# Edits to a minibinder against a Bacteroidota ABC transporter domain

The starting design was a helical minibinder of 71 residues that set its third helix, and the loop after it, against an ABC transporter domain-containing protein from Bacteroidota.

Target sequence: MTLVVETRALKFTYQKDVVFSYSDITLNQGDVLFVLGRSGSGKSTLLNLLAGFLTPLSGEIVINGTLLQQLSPSKRDVFRGRNIGIVFQKNVFLRSVSIWENLKWAAYAADVSFDAAHAEFLLEKLGISEKKHKKPHQLSQGEQQRGSIARALVNRPKLVLADEPTSALDDENALEVIDLLKSTALQQNASLVVVTHDRRIVNSDDAVYHVSQ

Starting design: DKIEEYLKQLKELEDDNHEYFDKAIEKIEKAIEKNDAEKLIKIFYLYSYQFDEEFAELLVDIAEELIKEKR

Co-folded model of the target and the binder:
Amino acid sequence: MTLVVETRALKFTYQKDVVFSYSDITLNQGDVLFVLGRSGSGKSTLLNLLAGFLTPLSGEIVINGTLLQQLSPSKRDVFRGRNIGIVFQKNVFLRSVSIWENLKWAAYAADVSFDAAHAEFLLEKLGISEKKHKKPHQLSQGEQQRGSIARALVNRPKLVLADEPTSALDDENALEVIDLLKSTALQQNASLVVVTHDRRIVNSDDAVYHVSQ
Amino acid sequence: DKIEEYLKQLKELEDDNHEYFDKAIEKIEKAIEKNDAEKLIKIFYLYSYQFDEEFAELLVDIAEELIKEKR
């Protein structure tokens, strides 16, 4: 019912060489969108635009009722930290502290009060409660990816952006991770955008957005 | 020292431009000058998607060295 993502006539260019044009996007609370396209087609560019890292050449990006172009750079950083969770392909953590401490730092960095009960719920749902006090290197690759999902959701974002979240995983782990990402985001009524070329995780009834220029 | 070496490596990895990398590096340098590990961690979490793997790991290394110095 509630719009979380709305883009309109969106165009971007890095240096006036190639202009990326994007069809309008409308996502409501709880929607899941898979963004597909060839390497170099602008999938990551679109994700960076939605995250507020890039400013469009023209057009508008509205996230959770806020026009991103209206925000100063510092306000955009705060907005991203509070409203947008990002799951990276690579699991980069503070290595000298536990997964639990990494979640606390993610809240601190966004100026969000750390909600320990929510963080515990996330770790339980993601099947890594027993690893709460482990350092990242003590976790398997799949467990680290689950930690990244917990970190992306700890601040209760309205939008989750995932960049190739399963490409480095074997078939079973890829399917488990995408299912956990979908279900965890939906439980928080967040919208989810998954940028990927991994066809293993895209079902015939999933909403798909094709990026082609 | 190690931090200056890491910072030099970060600057060598800055290649495709980038106006947002230039701003991130400036913020990183200011945080290092002030010995402000918390600021580096904020930069890591707020900008890390923009960083490639090697850049992100170096930033974490710098933050962890500053934390060690504080104890």

On that third helix, binder Glu38, Ile41, Lys42 and Tyr45 covered a target patch that included Trp105, Tyr108 and Ala109. In the loop, binder Tyr49 lay among target Leu47, Phe53, Ile86 and Phe88. The binder's fourth helix followed a target loop from Lys90 to Ser96, while its second helix formed a salt bridge from Lys27 to target Asp77.

All structures and binding effects described here were computed, not measured. Each variant was built on the best design so far, called the parent sequence, and its edits were carried forward only if it outperformed that parent.

## The third helix and its loop

With E38K and L46A, the binder was predicted to engage the target about as well as before, and the parent sequence stayed. Binder Glu38 had rested on target Trp105 and Tyr108, hydrogen bonding to the latter, whereas lysine only lay against Tyr108. Binder Ala46 lacked the backbone hydrogen bond that leucine had made to target Arg80, and binder Tyr45 lost its bonds to target Asn102. These polar contacts appeared dispensable.

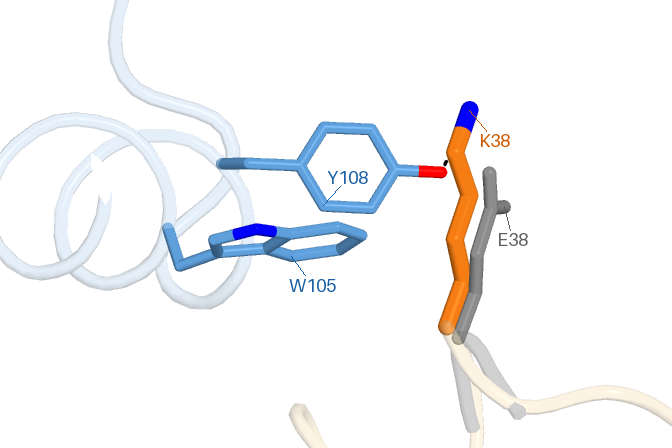
E38K is shown beside target Trp105 and Tyr108, with the old side chain gray, the new one orange and target residues blue. Dashes in these pictures mark polar contacts in a single prediction; some don't hold up in repeat predictions, and the text doesn't count them.

For Y49H with Q50G, the predicted binding outlook was positive, and this variant became the parent sequence. Binder Tyr49 had filled a largely hydrophobic site and hydrogen bonded to target Asp163; the smaller histidine retained only target Phe88. Binder Gly50 gave up glutamine's hydrogen bond to target Asn48, while binder Glu53 gained one to the backbone of target Lys90. The reduced contacts did not explain the gain, although a smaller, more flexible loop may have settled more easily.

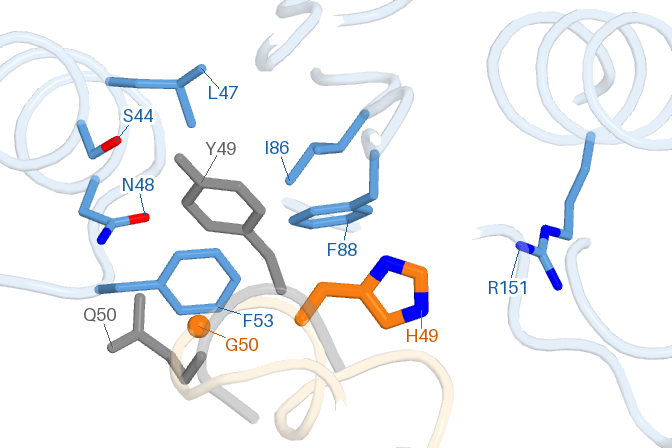
Y49H and Q50G are shown with target residues including Asn48, Phe53, Ile86 and Phe88.

## The third and fourth helices

Introducing F44A and E64D had little effect on modelled binding, and neither was kept. Alanine at binder position 44 lost phenylalanine's contact with target Val92, which binder Val60 now touched. Binder Asp64, though shorter than glutamate, preserved the hydrogen bonds to target Ser96 and to the backbone of Arg95 and Ser96. Either carboxylate seemed able to serve that loop.

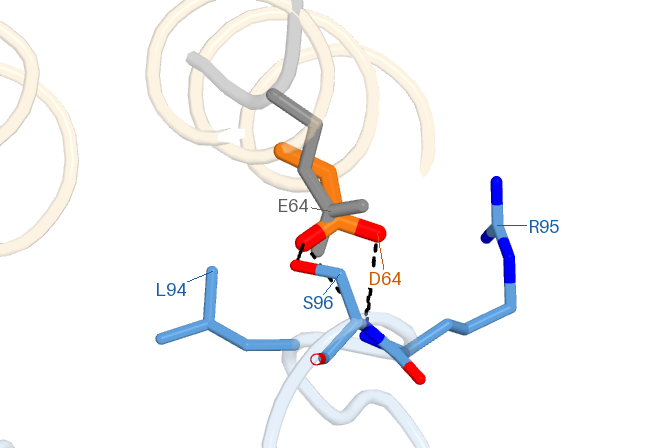
E64D is shown near target Leu94, Arg95 and Ser96.

Next came F44D and E57D, and predicted affinity worsened, so both were dropped. Binder Asp44 also lost target Val92, while binder Asp57 kept the salt bridge to target Lys90 but no longer packed against it or Val92. Binder Tyr45 lost its hold on target Asn102 and Trp105. Since alanine had been tolerated at position 44, a charge beside a hydrophobic surface was a plausible cost.

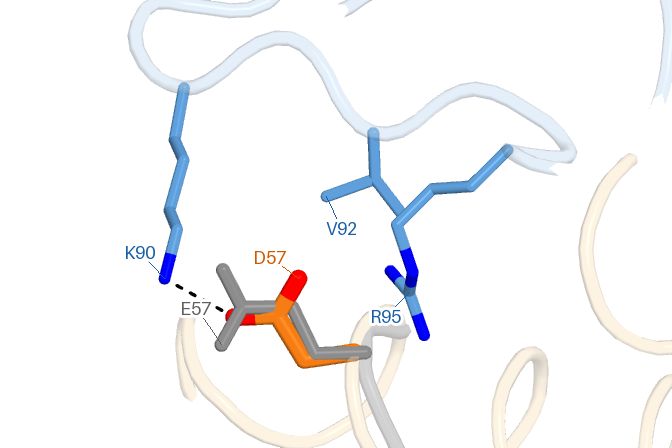
E57D is shown with target Lys90, Val92 and Arg95.

## Around target Phe53, Asp77 and Ala109

Taking on N17W and L46I was expected to impair engagement, and the parent sequence stood. Binder Asn17 had touched target Leu54, and tryptophan extended this to Tyr14, Asn48 and Phe53. Binder Ile46 lay against target Asp77 but lacked the backbone bond to Arg80. Isoleucine branches close to the backbone and may have fitted this helix end poorly; the added aromatic surface did not rescue the variant.

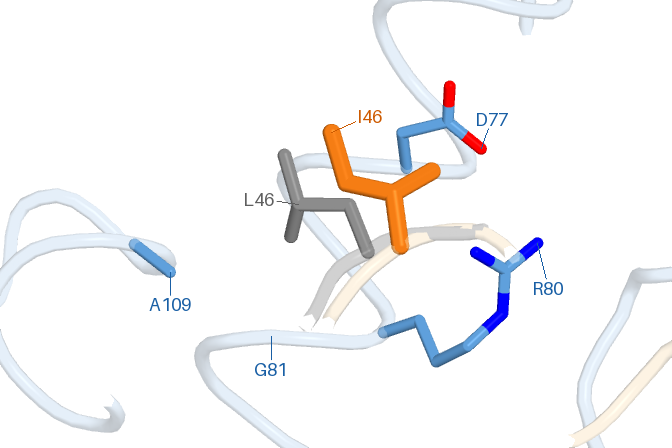
L46I is shown among target Asp77, Arg80, Gly81 and Ala109.

The computed outlook for Y20F with K42Y was negative, and the pair was set aside. Binder Phe20 met target Phe53 just as tyrosine had. Binder Lys42 had stretched across target Tyr108 and Ala109, but tyrosine reached only Ala109. A flexible, positively charged chain may have suited this edge, near target Asp111, better than a ring, although the missing hydroxyl at position 20 could also have mattered.

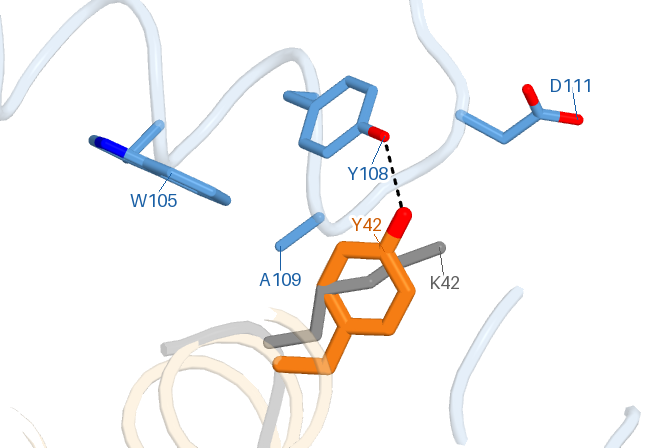
K42Y is shown near target Trp105, Tyr108, Ala109 and Asp111.

Together, Y45M and L46A left predicted binding essentially unchanged and were not adopted. Binder Met45 preserved tyrosine's packing against target Trp105, Ala106, Ala109 and Arg151, without the Leu94 contact or the hydrogen bonds to Asn102. Binder Ala46 kept the backbone bond to target Arg80. Nonpolar filling at position 45 thus seemed more important than hydrogen bonding.

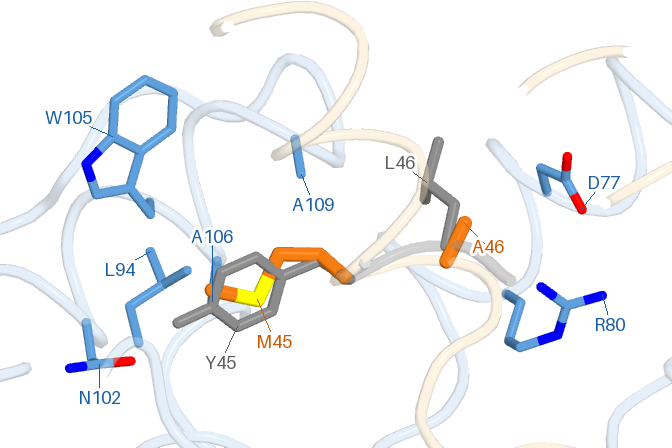
Y45M and L46A are shown with target residues including Arg80, Asn102, Trp105 and Ala109.

With Y47N and S48G, computed affinity improved, and both edits entered the parent sequence. Binder Asn47 retained tyrosine's hydrogen bond to target Asp77 without the ring packing. Neither serine nor glycine at binder position 48 made lasting contact, and binder Glu53 lost its bond to the target Lys90 backbone. The contacts offered no explanation, but asparagine and glycine readily adopt turn conformations and may have eased the loop.

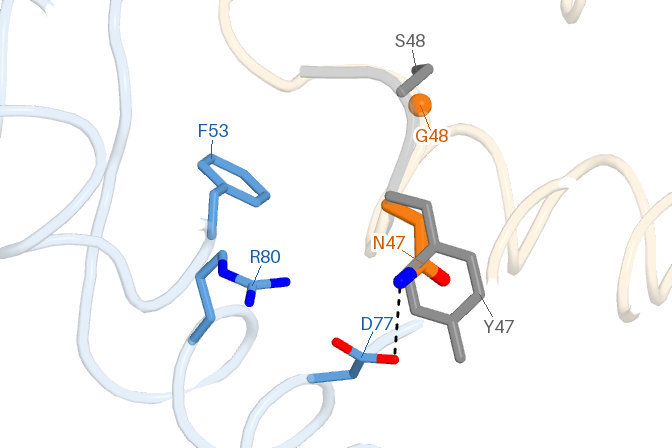
Y47N and S48G are shown near target Phe53, Asp77 and Arg80.

## The edges of the interface

A binder carrying L46I and E64I was predicted to engage the target far less well, and the variant was discarded. Binder Ile46 kept the backbone bond to target Arg80 but lost leucine's contact with Ala109. Binder Ile64 only grazed target Ser96, forfeiting glutamate's hydrogen bonds to Arg95 and Ser96. Leaving those polar groups without a partner was probably costly, though isoleucine at position 46 may have contributed.

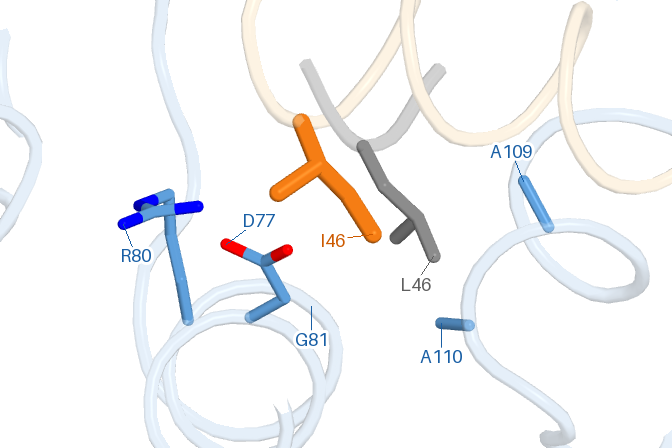
L46I is shown with target Asp77, Arg80, Gly81, Ala109 and Ala110.

For D16F with E57D, the modelled outlook was neutral, and the parent sequence remained. Binder Phe16 touched target Tyr14, as aspartate had. Binder Asp57 gave up glutamate's contact with target Val92 but formed salt bridges with both Lys90 and Arg95. Tolerance of the shorter acid here suggested that F44D had been the greater liability in the earlier pairing.

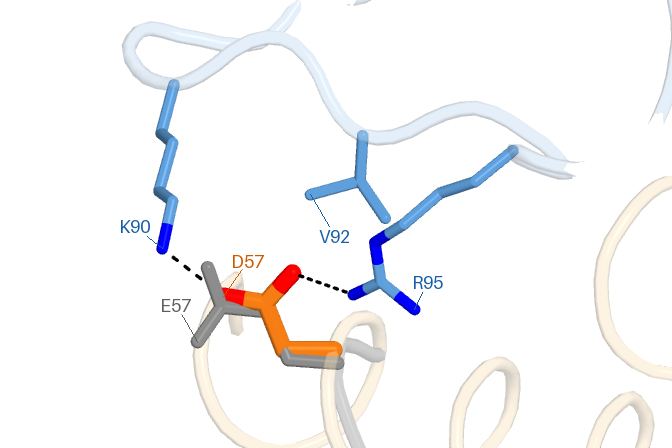
E57D is shown alongside target Lys90, Val92 and Arg95.

When introduced together, E38R and G50F made no clear difference to predicted binding and were not retained. Binder Arg38 lay on target Trp105 and Tyr108 without glutamate's hydrogen bond. Binder Phe50 reached target Asn48, Phe53 and Leu54, where glycine had hardly made contact, while binder Tyr20 shifted from Phe53 to Leu54. Position 38 appeared to accept long side chains of either charge.

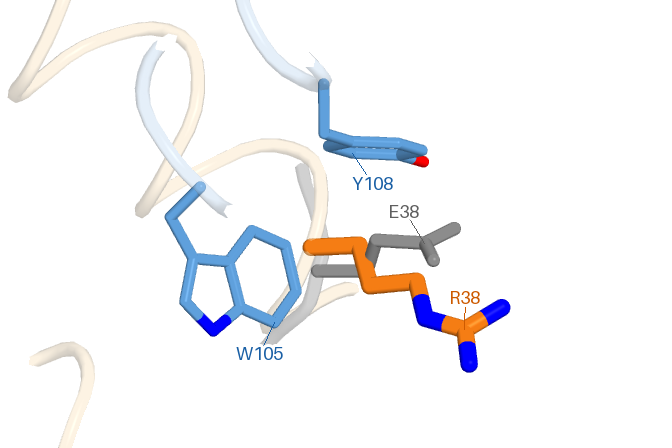
E38R is shown against target Trp105 and Tyr108.

## The loop and the Trp105 patch

After H49W and G50Y, predicted affinity held level, so the parent sequence was unchanged. Binder Trp49 added target Val92 to histidine's contact with Phe88, and binder Tyr50 covered target Phe53 and Leu54, which glycine had left largely free. There was apparently room for large rings here, but no net reward for them.

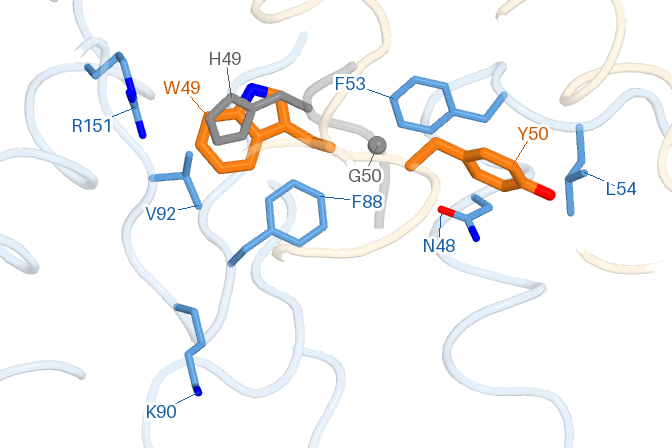
H49W and G50Y are shown with target residues including Phe53, Leu54, Phe88 and Val92.

Adopting Y45F and E53A was expected to enhance engagement, and this variant became the parent sequence. Binder Phe45 packed against target Leu94, Asn102, Trp105, Ala106 and Arg151, without tyrosine's hydrogen bonds or its Ala109 contact. Binder Ala53 touched target Lys90, as glutamate had, and binder Phe51 gained target Ala51 and Leu161. Removing a partly buried hydroxyl may have lowered the cost of shedding water, but the two edits could not be credited separately.

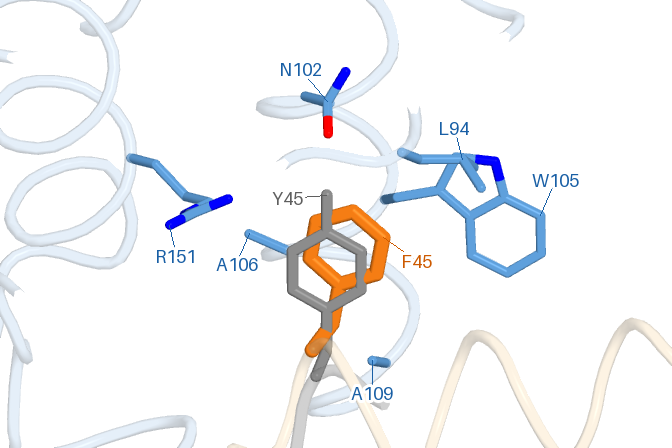
Y45F is shown among target Leu94, Asn102, Trp105, Ala106, Ala109 and Arg151.

## The second and third helices

The computed outlook for K27R with I32V was neutral, and neither was carried forward. Binder Arg27 only brushed target Asp77, losing lysine's salt bridge, while binder position 32 made no steady contact with either side chain. That salt bridge seemed to contribute little.

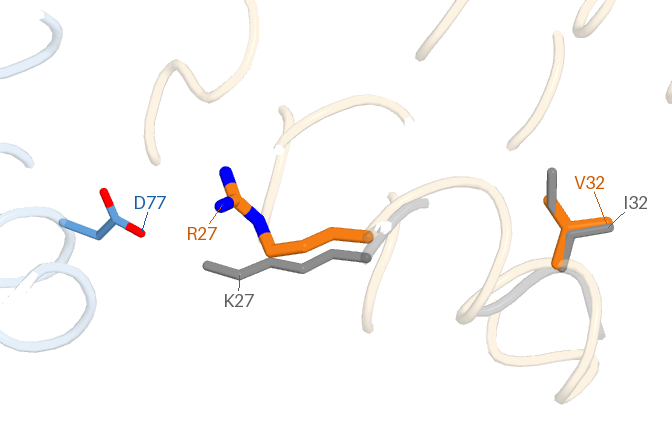
K27R and I32V are shown with target Asp77.

Introducing F44K and F45Y greatly impaired modelled binding, and the parent sequence was kept. Binder Phe44 had covered target Val92 and Phe93. Lysine still touched Val92 and bonded to its backbone, but lost Phe93 and brought positive charge close to target Arg151. Binder Tyr45 regained a hydrogen bond to target Asn102 while losing Leu94. Charge repulsion probably added to any cost of restoring the hydroxyl.

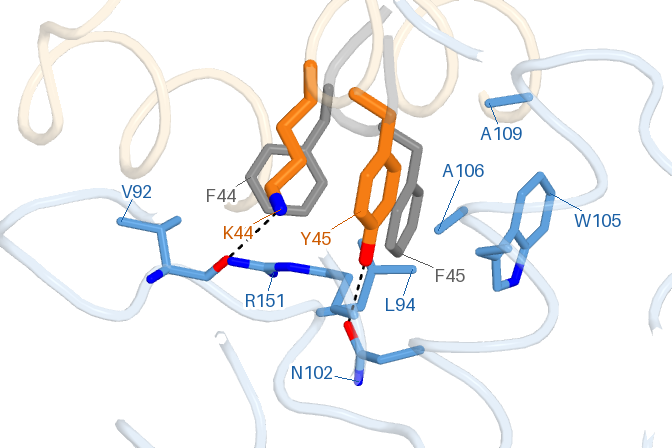
F45Y and F44K are shown with target residues including Val92, Asn102, Trp105 and Arg151.

With L46M and G50R, predicted affinity fell, and both were dropped. Binder Met46 kept the backbone bond to target Arg80 but exchanged leucine's contacts with Ala109 and Ala110 for Asp77. Binder Arg50, unlike glycine, packed on target Phe53 and bonded to its backbone, while binder Tyr20 lost Phe53 and binder Lys27 lost its salt bridge. The longer side chains may have displaced their neighbors.

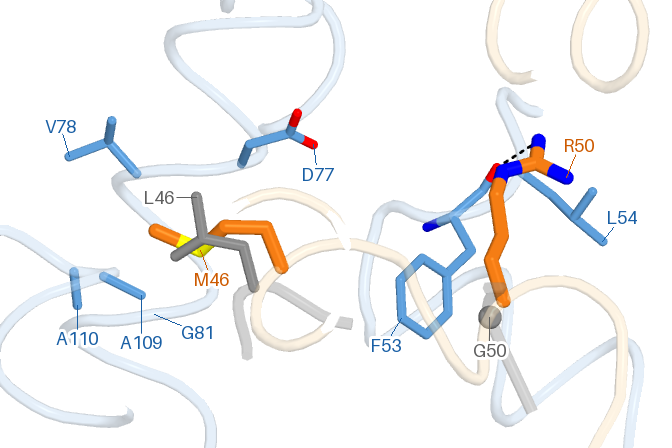
L46M and G50R are shown with target residues including Phe53, Asp77, Ala109 and Ala110.

Given D16K and F45I, the binder was expected to engage the target more weakly, leaving the parent sequence in place. Binder Lys16 lost aspartate's contact with target Tyr14. Binder Ile45 touched target Trp105, Ala106 and Ala109 but fell short of Leu94, Asn102 and Arg151, and binder Phe51 lost target Ala51 and Leu161. A short, branched side chain probably filled the site less well than phenylalanine.

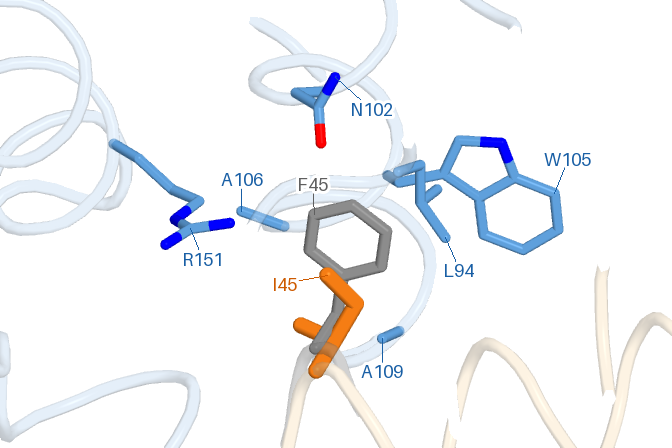
F45I is shown among target Leu94, Asn102, Trp105, Ala106, Ala109 and Arg151.

For K27P with F45Y, the predicted outlook was negative, and the pair was not kept. Binder Pro27 removed the salt bridge to target Asp77 and may have distorted the second helix. Binder Tyr45 matched phenylalanine's packing and added a hydrogen bond to target Asn102. The result fitted a preference for phenylalanine, although proline alone could have explained it.

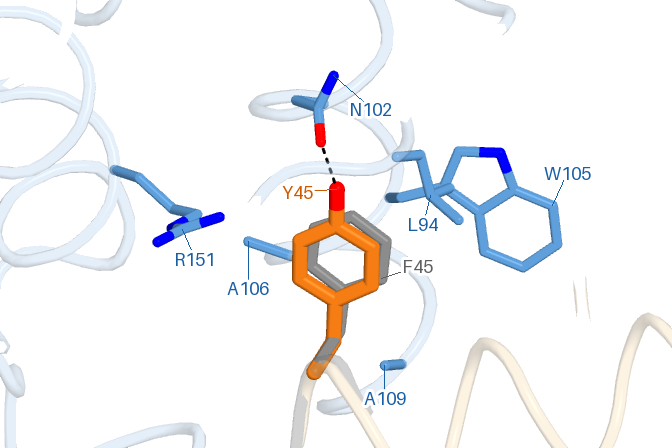
F45Y is shown with target Leu94, Asn102, Trp105, Ala106, Ala109 and Arg151.

## The assembled interface

The best design carried Y45F, Y47N, S48G, Y49H, Q50G and E53A. It was predicted to bind far better than the starting design, with a confidently modelled interface.

Final design: DKIEEYLKQLKELEDDNHEYFDKAIEKIEKAIEKNDAEKLIKIFFLNGHGFDAEFAELLVDIAEELIKEKR

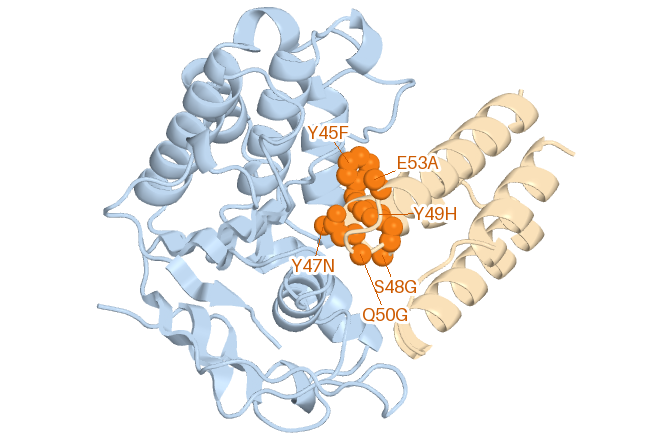
The whole final complex is shown with the target pale blue, the binder pale orange and side chains that differ from the start as orange spheres.

The predictions favored a nonpolar center. Binder Phe45 sat against target Leu94, Trp105 and Ala106, flanked by binder Ile41 on Trp105, Phe44 on Val92 and Phe93, and Leu46 on Ala109 and Ala110. Methionine had matched tyrosine at position 45, and alanine was tolerated at 44 and 46. The unedited binder Phe51 occupied the site that Tyr49 had first held, among target Leu47, Phe53, Ile86 and Phe88. Before it, the favored loop was Asn47, Gly48, His49 and Gly50, where added rings brought no predicted gain.

At the rim, the predictions favored an acid at binder position 64 for target Arg95 and Ser96, an acid at 57 for target Lys90, and lysine at 42 across target Tyr108 and Ala109. Position 38 accepted either charge, and alanine sufficed at 53. Since all edits came in pairs, individual preferences remained inferences. The clearest things to avoid were charge at binder position 44, isoleucine at 45, 46 or 64, and proline within the second helix.